The target is a bacteriocin immunity protein from Enterococcus, possibly one domain of it: MKRSEKARLMMDQISQAYGTETVKHIPEIQELLLSNAKILEKSEDCGLVATRICKGLALYALSHTHDFPEVLADLHTQLKVEAVKYDATAMTALLLPIWF
The starting binder, a minibinder of 88 residues, is: SVREEILRELREMREKGADFSPEMRELLRELERLVESSGGMSLEELKERVAREAARAAAEYGFSPREQTIIEDFFRQQIERIARAHAQ
Everything below, the structures as well as the effects on binding, comes out of computation, and nothing here has been measured at the bench.

Round one makes two substitutions together, E80→K and R84→E, both in the binder's helix 4. Looking at the pair, the predicted binding verdict is favorable, so both go into the working design. Before the change, the binder's E80 has no steady contact with the target, while R84 hydrogen-bonds to the backbone of the target's D87 and rests against its A88. Afterwards, the new K80 forms a salt bridge with D87, and E84 sits near that same D87 with a matching negative charge. The opposite charges of K80 and D87 probably help, but the two changes arrive together, so the gain can't be divided between them.

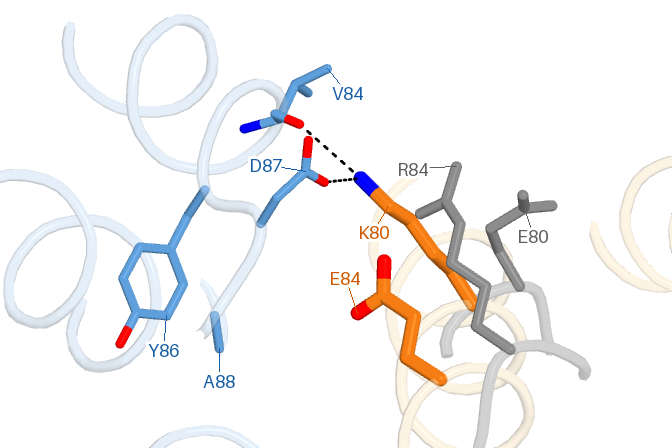
Close-up of E80→K and R84→E near the target's V84, Y86, D87 and A88, with the old side chains in gray, the new ones in orange and the target's residues in blue. Dashes in these pictures mark polar contacts in a single prediction; the description keeps to bonds found in a majority of the models.

Round two tries Q78→K, also in helix 4. After this substitution, the binder is predicted to show a large loss in affinity relative to the working design, so Q78 stays. The glutamine only grazes the target's K55 and I98. With lysine there, the model doesn't settle on a placement worth trusting, so there are no new contacts to read. A plausible reason is charge: lysine brings a second positive group close to the target's K55, where glutamine is neutral.

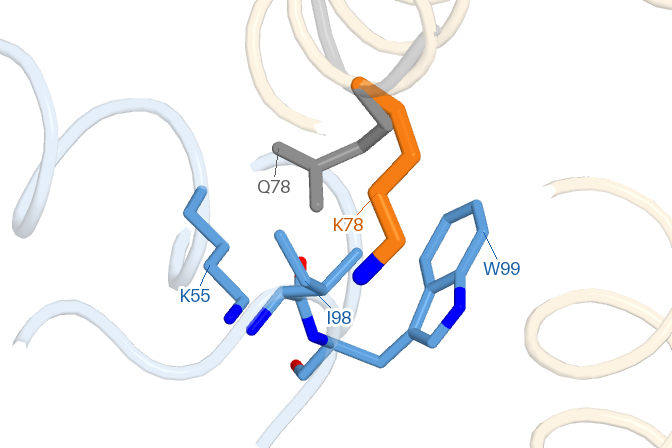
Close-up of Q78→K, laid onto the earlier design's pose, with the target's K55, I98 and W99.

Round three is R66→Q, near the start of helix 4. This substitution, when placed in the working design, is predicted to shift binding strongly in the unfavorable direction, and R66 is kept. The arginine does a lot: it has a salt bridge with the target's D74, hydrogen bonds to T77 and to the backbone of A73, and contact with A73 and D74. The glutamine variant gives no dependable pose. Glutamine is polar but uncharged, so it can't replace the salt bridge, which is the likely cost.

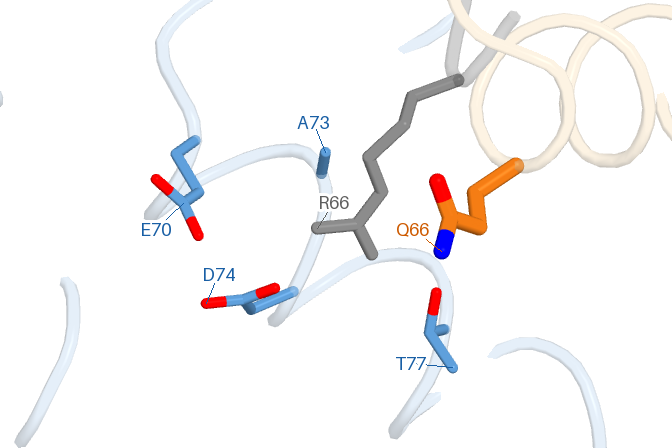
Close-up of R66→Q, laid onto the earlier design's pose, with the target's E70, A73, D74 and T77.

Round four moves one residue along to E67→Q. With this substitution, the binder is predicted to hold the target more firmly, and Q67 joins the working design. The old glutamate hydrogen-bonds to the backbone of the target's H66 and lies against F68. The glutamine keeps the F68 contact and hydrogen-bonds to the backbone of A61 and H64 instead. Elsewhere, the binder's F63 picks up contact with the target's L62. A neutral side chain that can still hydrogen-bond seems to suit this spot, perhaps because it finds two backbone partners rather than one.

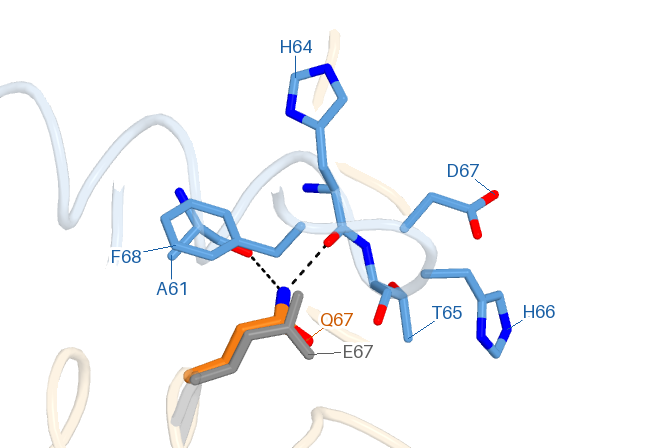
Close-up of E67→Q with the target's A61, H64, T65, H66, D67 and F68.

Round five trims a greasy side chain in helix 4: I70→A. Looking at this substitution, the predicted verdict is heavily unfavorable, and I70 remains. The isoleucine touches the target's A58, F68, A73 and H76, so it meets four residues at once. The alanine variant has no reliable predicted placement. Alanine is also nonpolar but much smaller, so the likely problem is lost contact area.

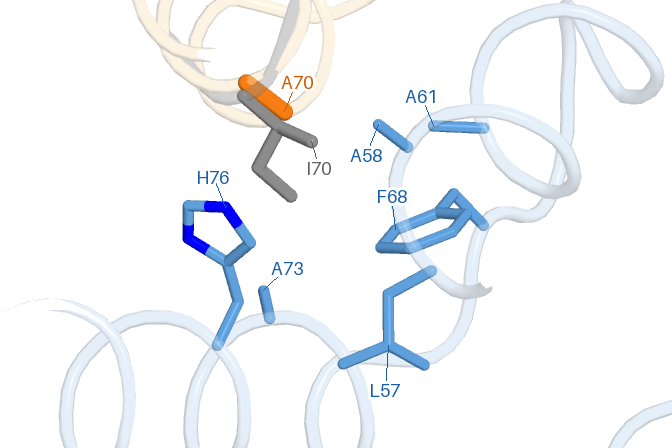
Close-up of I70→A, laid onto the earlier design's pose, with the target's L57, A58, A61, F68, A73 and H76.

Round six returns to position 66 with R66→M. After the substitution, the binder is expected to show a large loss in affinity relative to the working design, which therefore keeps its arginine. R66 has salt bridges with the target's E70 and D74, plus hydrogen bonds to T77 and the backbone of A73. M66 retains only the contact with A73. Methionine is long but carries no charge, so length alone doesn't appear to be enough beside two acidic residues.

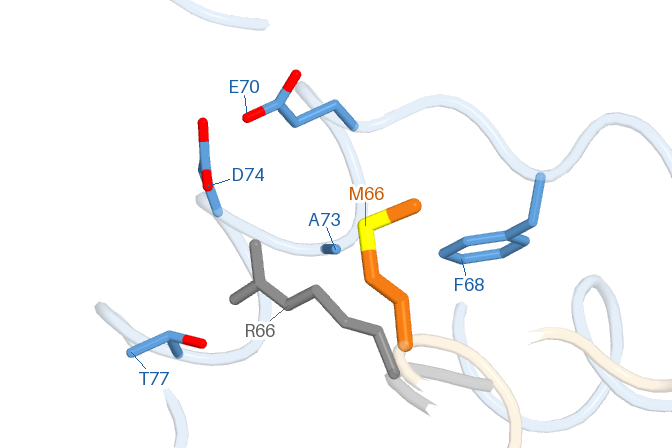
Close-up of R66→M with the target's F68, E70, A73, D74 and T77.

Round seven keeps the charge at that position: R66→K. Placed in the working design, it is predicted to shift binding unfavorably, though by less than the methionine does, and it isn't carried forward. The lysine holds on to the salt bridge with the target's E70 and the contact with A73, but it loses the salt bridge with D74 and the hydrogen bonds to T77 and the A73 backbone. The binder's E9 gains contact with the target's I98, which evidently doesn't make up the difference. The positive charge seems to rescue part of the arginine's role, not all of it.

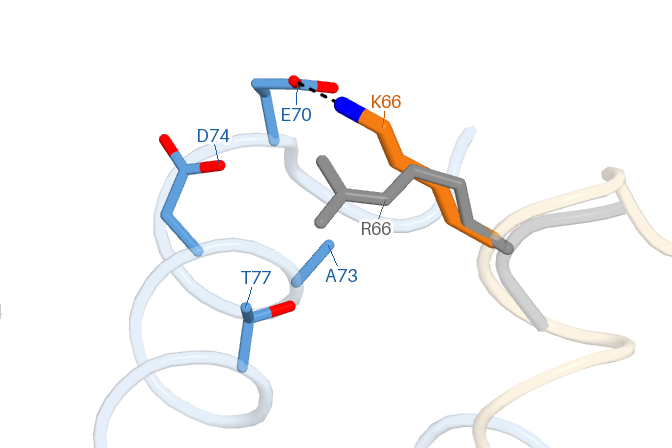
Close-up of R66→K with the target's E70, A73, D74 and T77.

Round eight goes back to position 67 with Q67→D. With this substitution, the binder is predicted to hold the target far less firmly, so Q67 stays. The glutamine's hydrogen bonds to the backbone of the target's A61 and H64, and its contact with F68, have no readable replacement, since the aspartate variant yields no trustworthy pose. Aspartate is both charged and shorter. Glutamate, equally charged, works at this position in the earlier design, so the shorter reach is the likelier culprit.

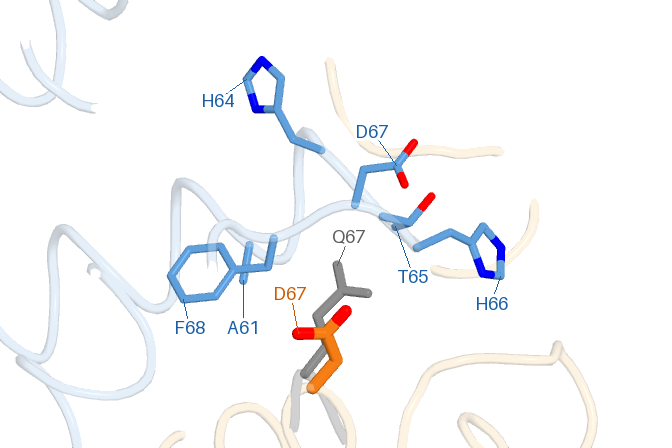
Close-up of Q67→D with the target's A61, H64, T65, H66, D67 and F68.

Round nine is G62→L, in the loop leading into helix 4. Looking at this substitution, the predicted verdict is strongly unfavorable, and the glycine stays. Both glycine and leucine make only glancing contact with the target's T65 and H66. Around them the picture is mixed: the binder's E9, K16 and Q88 gain contact with the target's I98, F100 and L94 respectively, while I70 loses A73. Those contacts don't account for so large a drop. Leucine does put a bulky side chain where there was none, which the loop may not accommodate.

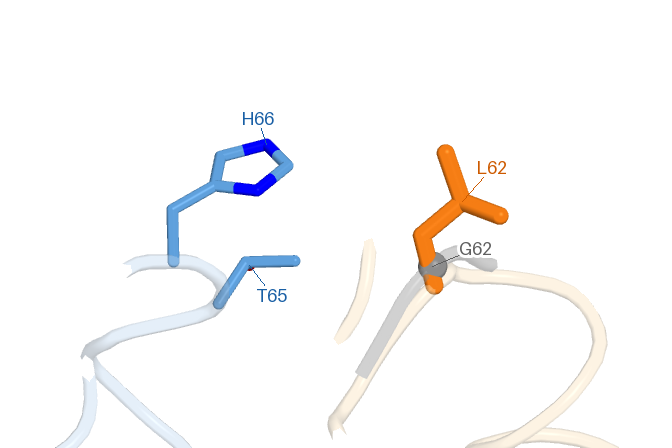
Close-up of G62→L with the target's T65 and H66.

Round ten pairs Q67→Y with E84→Q, both in helix 4. After the two substitutions, the binder is modelled with a large loss in affinity relative to the working design, and neither is kept. Y67 still hydrogen-bonds to the backbone of the target's A61 and touches A61, T65 and F68, but the bond to the H64 backbone is gone. Q84 merely brushes A88, whereas E84 had a hydrogen bond to T89. The binder's F63 also trades the target's L62 for H66. Tyrosine's bulk and the weaker contacts at 84 are both possible causes, and this round can't separate them.

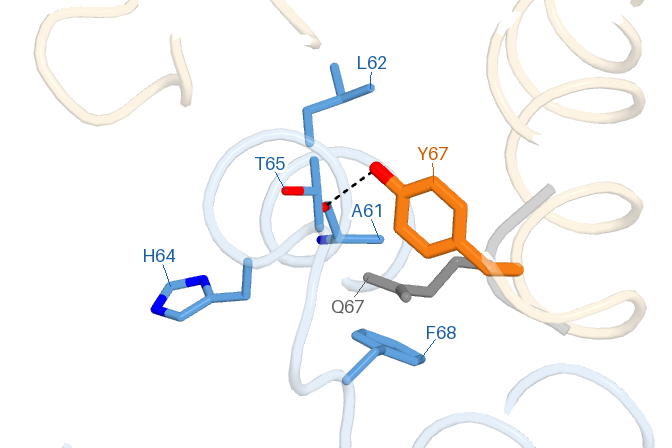
Close-up of Q67→Y with the target's A61, L62, H64, T65 and F68.

Round eleven is F74→V, midway along helix 4. This substitution, placed in the working design, is predicted to shift binding sharply in the unfavorable direction, so F74 stays. The phenylalanine lies against the target's A58, L59 and L62; the valine reaches only A58. The binder's K16 gains contact with the target's F100, without rescuing the result. Valine is nonpolar too, so size looks like the issue: it is too small to cover the same greasy patch.

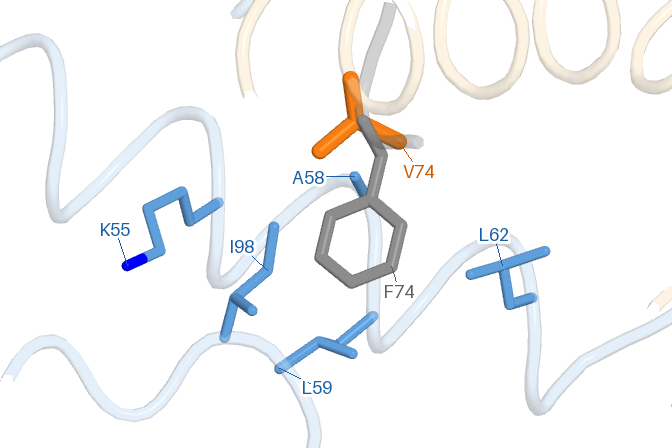
Close-up of F74→V with the target's K55, A58, L59, L62 and I98.

Round twelve tests the same position with F74→Y. With this substitution, the binder is predicted to hold the target just as firmly, and with no gain to bank, the working design keeps its phenylalanine. Y74 preserves the contacts with the target's A58, L59 and L62 and adds K55 and W99. Tyrosine keeps the aromatic ring, which probably explains why it is tolerated where valine isn't. The extra contacts don't translate into a predicted advantage.

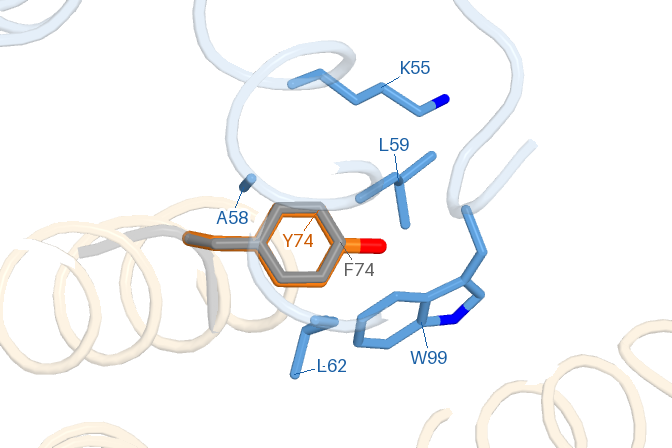
Close-up of F74→Y with the target's K55, A58, L59, L62 and W99.

Round thirteen is Q88→I, at the binder's very last residue, in a loop. Looking at this substitution, the predicted verdict is neutral, and Q88 is retained. Neither the glutamine nor the isoleucine has a steady contact with the target. Swapping a polar side chain for a greasy one probably matters little when neither meets the partner.

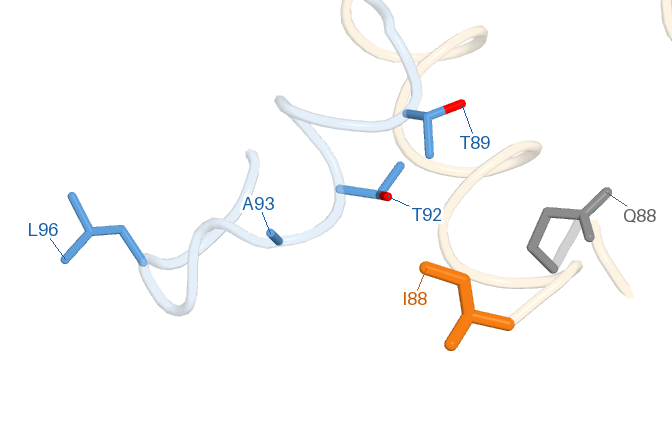
Close-up of Q88→I with the target's T89, T92, A93 and L96.

Round fourteen is R81→I, in helix 4. After this substitution, the binder is predicted to show a gain in affinity over the working design, so I81 is carried forward. The arginine has no steady contact in the working design, while the isoleucine rests against the target's Y86 and A88. Nearby binder residues gain as well: D73 touches the target's H76, Q77 hydrogen-bonds to the backbone of A83, and K80 hydrogen-bonds to the backbone of Y86. A nonpolar side chain likely suits the tyrosine and alanine better than a charged one.

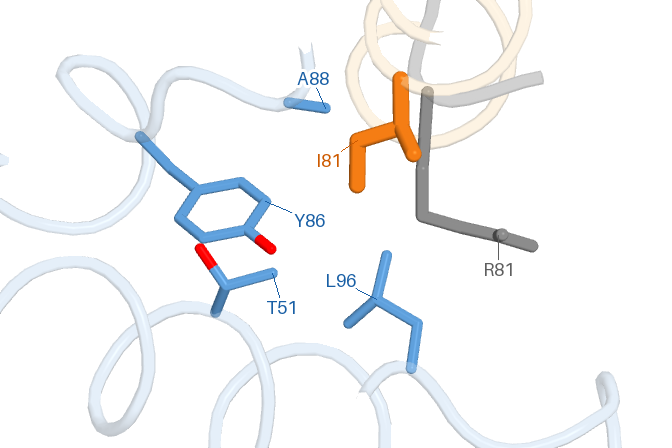
Close-up of R81→I with the target's T51, Y86, A88 and L96.

Round fifteen revisits position 66 with R66→N. Placed in the working design, this substitution is predicted to shift binding unfavorably, and the arginine stays. N66 keeps only the contact with the target's A73, losing the salt bridges with E70 and D74 and the hydrogen bonds to T77 and the A73 backbone. The binder's Q67 gains contact with the target's A61. The missing charge is again a sensible explanation for the loss, but the contacts don't show why asparagine costs less than glutamine or methionine.

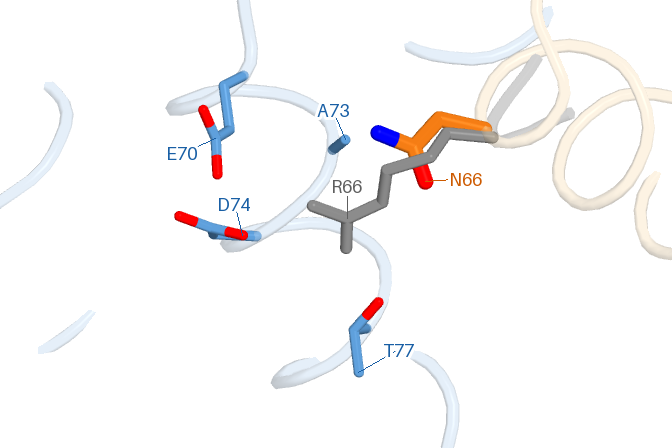
Close-up of R66→N with the target's E70, A73, D74 and T77.

Round sixteen combines Q67→Y with I70→L. With both substitutions, the binder is predicted to hold the target far less firmly, and neither is adopted. Y67 keeps its hydrogen bond to the backbone of the target's A61 but loses the one to H64, along with the F68 contact. L70 still meets A58, F68 and H76, swapping A73 for A61. Away from these positions, the binder's F63 loses the target's L62 and D73 loses H76. Since leucine preserves much of the greasy contact, the tyrosine is a reasonable suspect, but the pairing leaves that unproven.

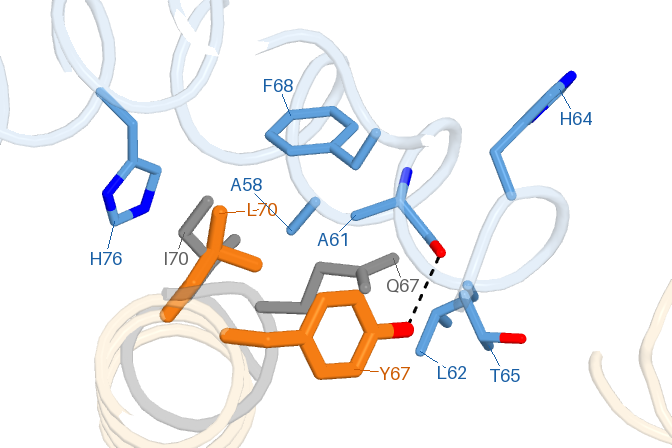
Close-up of Q67→Y and I70→L with the target's A58, A61, L62, H64, T65, F68 and H76.

Round seventeen is M24→V, in helix 2. Looking at this substitution, the predicted verdict is favorable, and V24 enters the working design. Methionine and valine both rest against the target's L62, so the nonpolar character is preserved. The contacts don't explain why the smaller side chain comes out ahead.

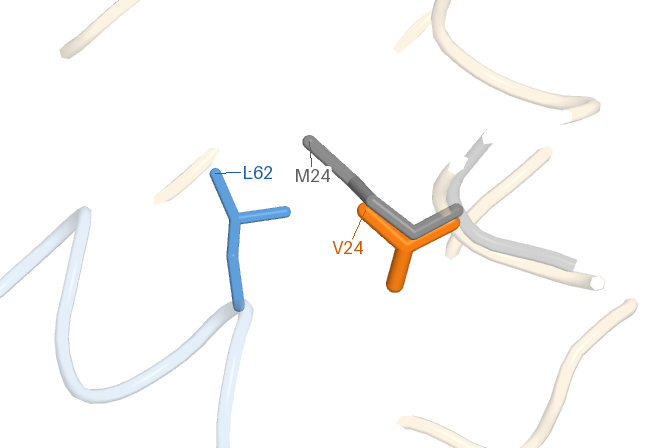
Close-up of M24→V with the target's L62.

Round eighteen repeats I70→A, now in the updated working design. After the substitution, the binder is again predicted to show a large loss in affinity relative to the working design, and I70 stays. The isoleucine still touches the target's A58, F68, A73 and H76, and the alanine variant still gives no reliable pose. The same inference holds: alanine is probably too small to fill this site.

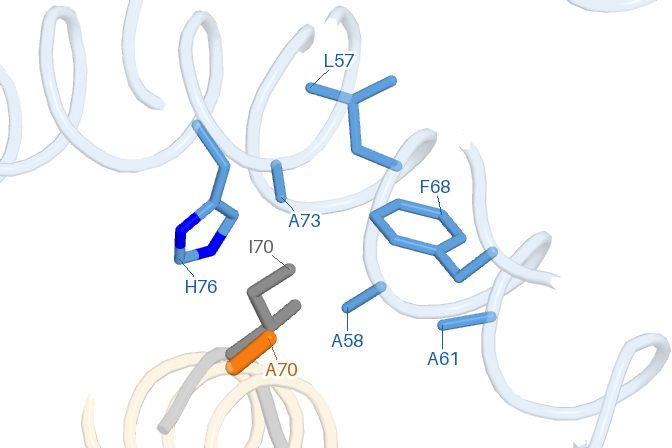
Close-up of I70→A, laid onto the earlier design's pose, with the target's L57, A58, A61, F68, A73 and H76.

The overall best is therefore the working design from round seventeen, carrying E80→K, R84→E, E67→Q, R81→I and M24→V. It is predicted to bind far better than the starting design: SVREEILRELREMREKGADFSPEVRELLRELERLVESSGGMSLEELKERVAREAARAAAEYGFSPRQQTIIEDFFRQQIKIIAEAHAQ

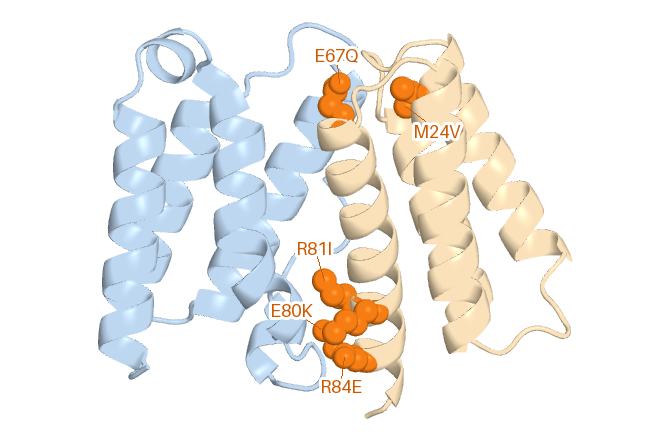
The whole final complex, with the target in pale blue, the binder in pale orange and the side chains that differ from the start as orange spheres.

So what does this target want from a binder? The predictions favor a helix 4 that carries most of the interface. Position 66 wants arginine, facing the target's E70, A73, D74 and T77; lysine recovers only part of its value, and the uncharged replacements all lose. Position 67 favors glutamine, which is long enough to hydrogen-bond to the target's backbone around A61 and H64. Glutamate is second best and aspartate does badly, while tyrosine fails both times but never alone. Position 70 needs a sizeable nonpolar side chain against A58, F68, A73 and H76: isoleucine works, alanine fails twice, and leucine remains unresolved. Position 74 needs an aromatic ring, either phenylalanine or tyrosine, over the greasy surface around A58.

Further along the helix, a nonpolar residue at 81 suits the target's Y86 and A88. Lysine at 80 looks sensible beside D87 and the Y86 backbone, though it was only tested together with glutamate at 84, whose own value is uncertain given its negative charge close to D87. In helix 2, valine at 24 is favored against L62. The things to avoid are extra positive charge at 78 near the target's K55, bulk at glycine 62, and small side chains at 70 and 74. Position 88 seems to matter little, at least for the one change tried there.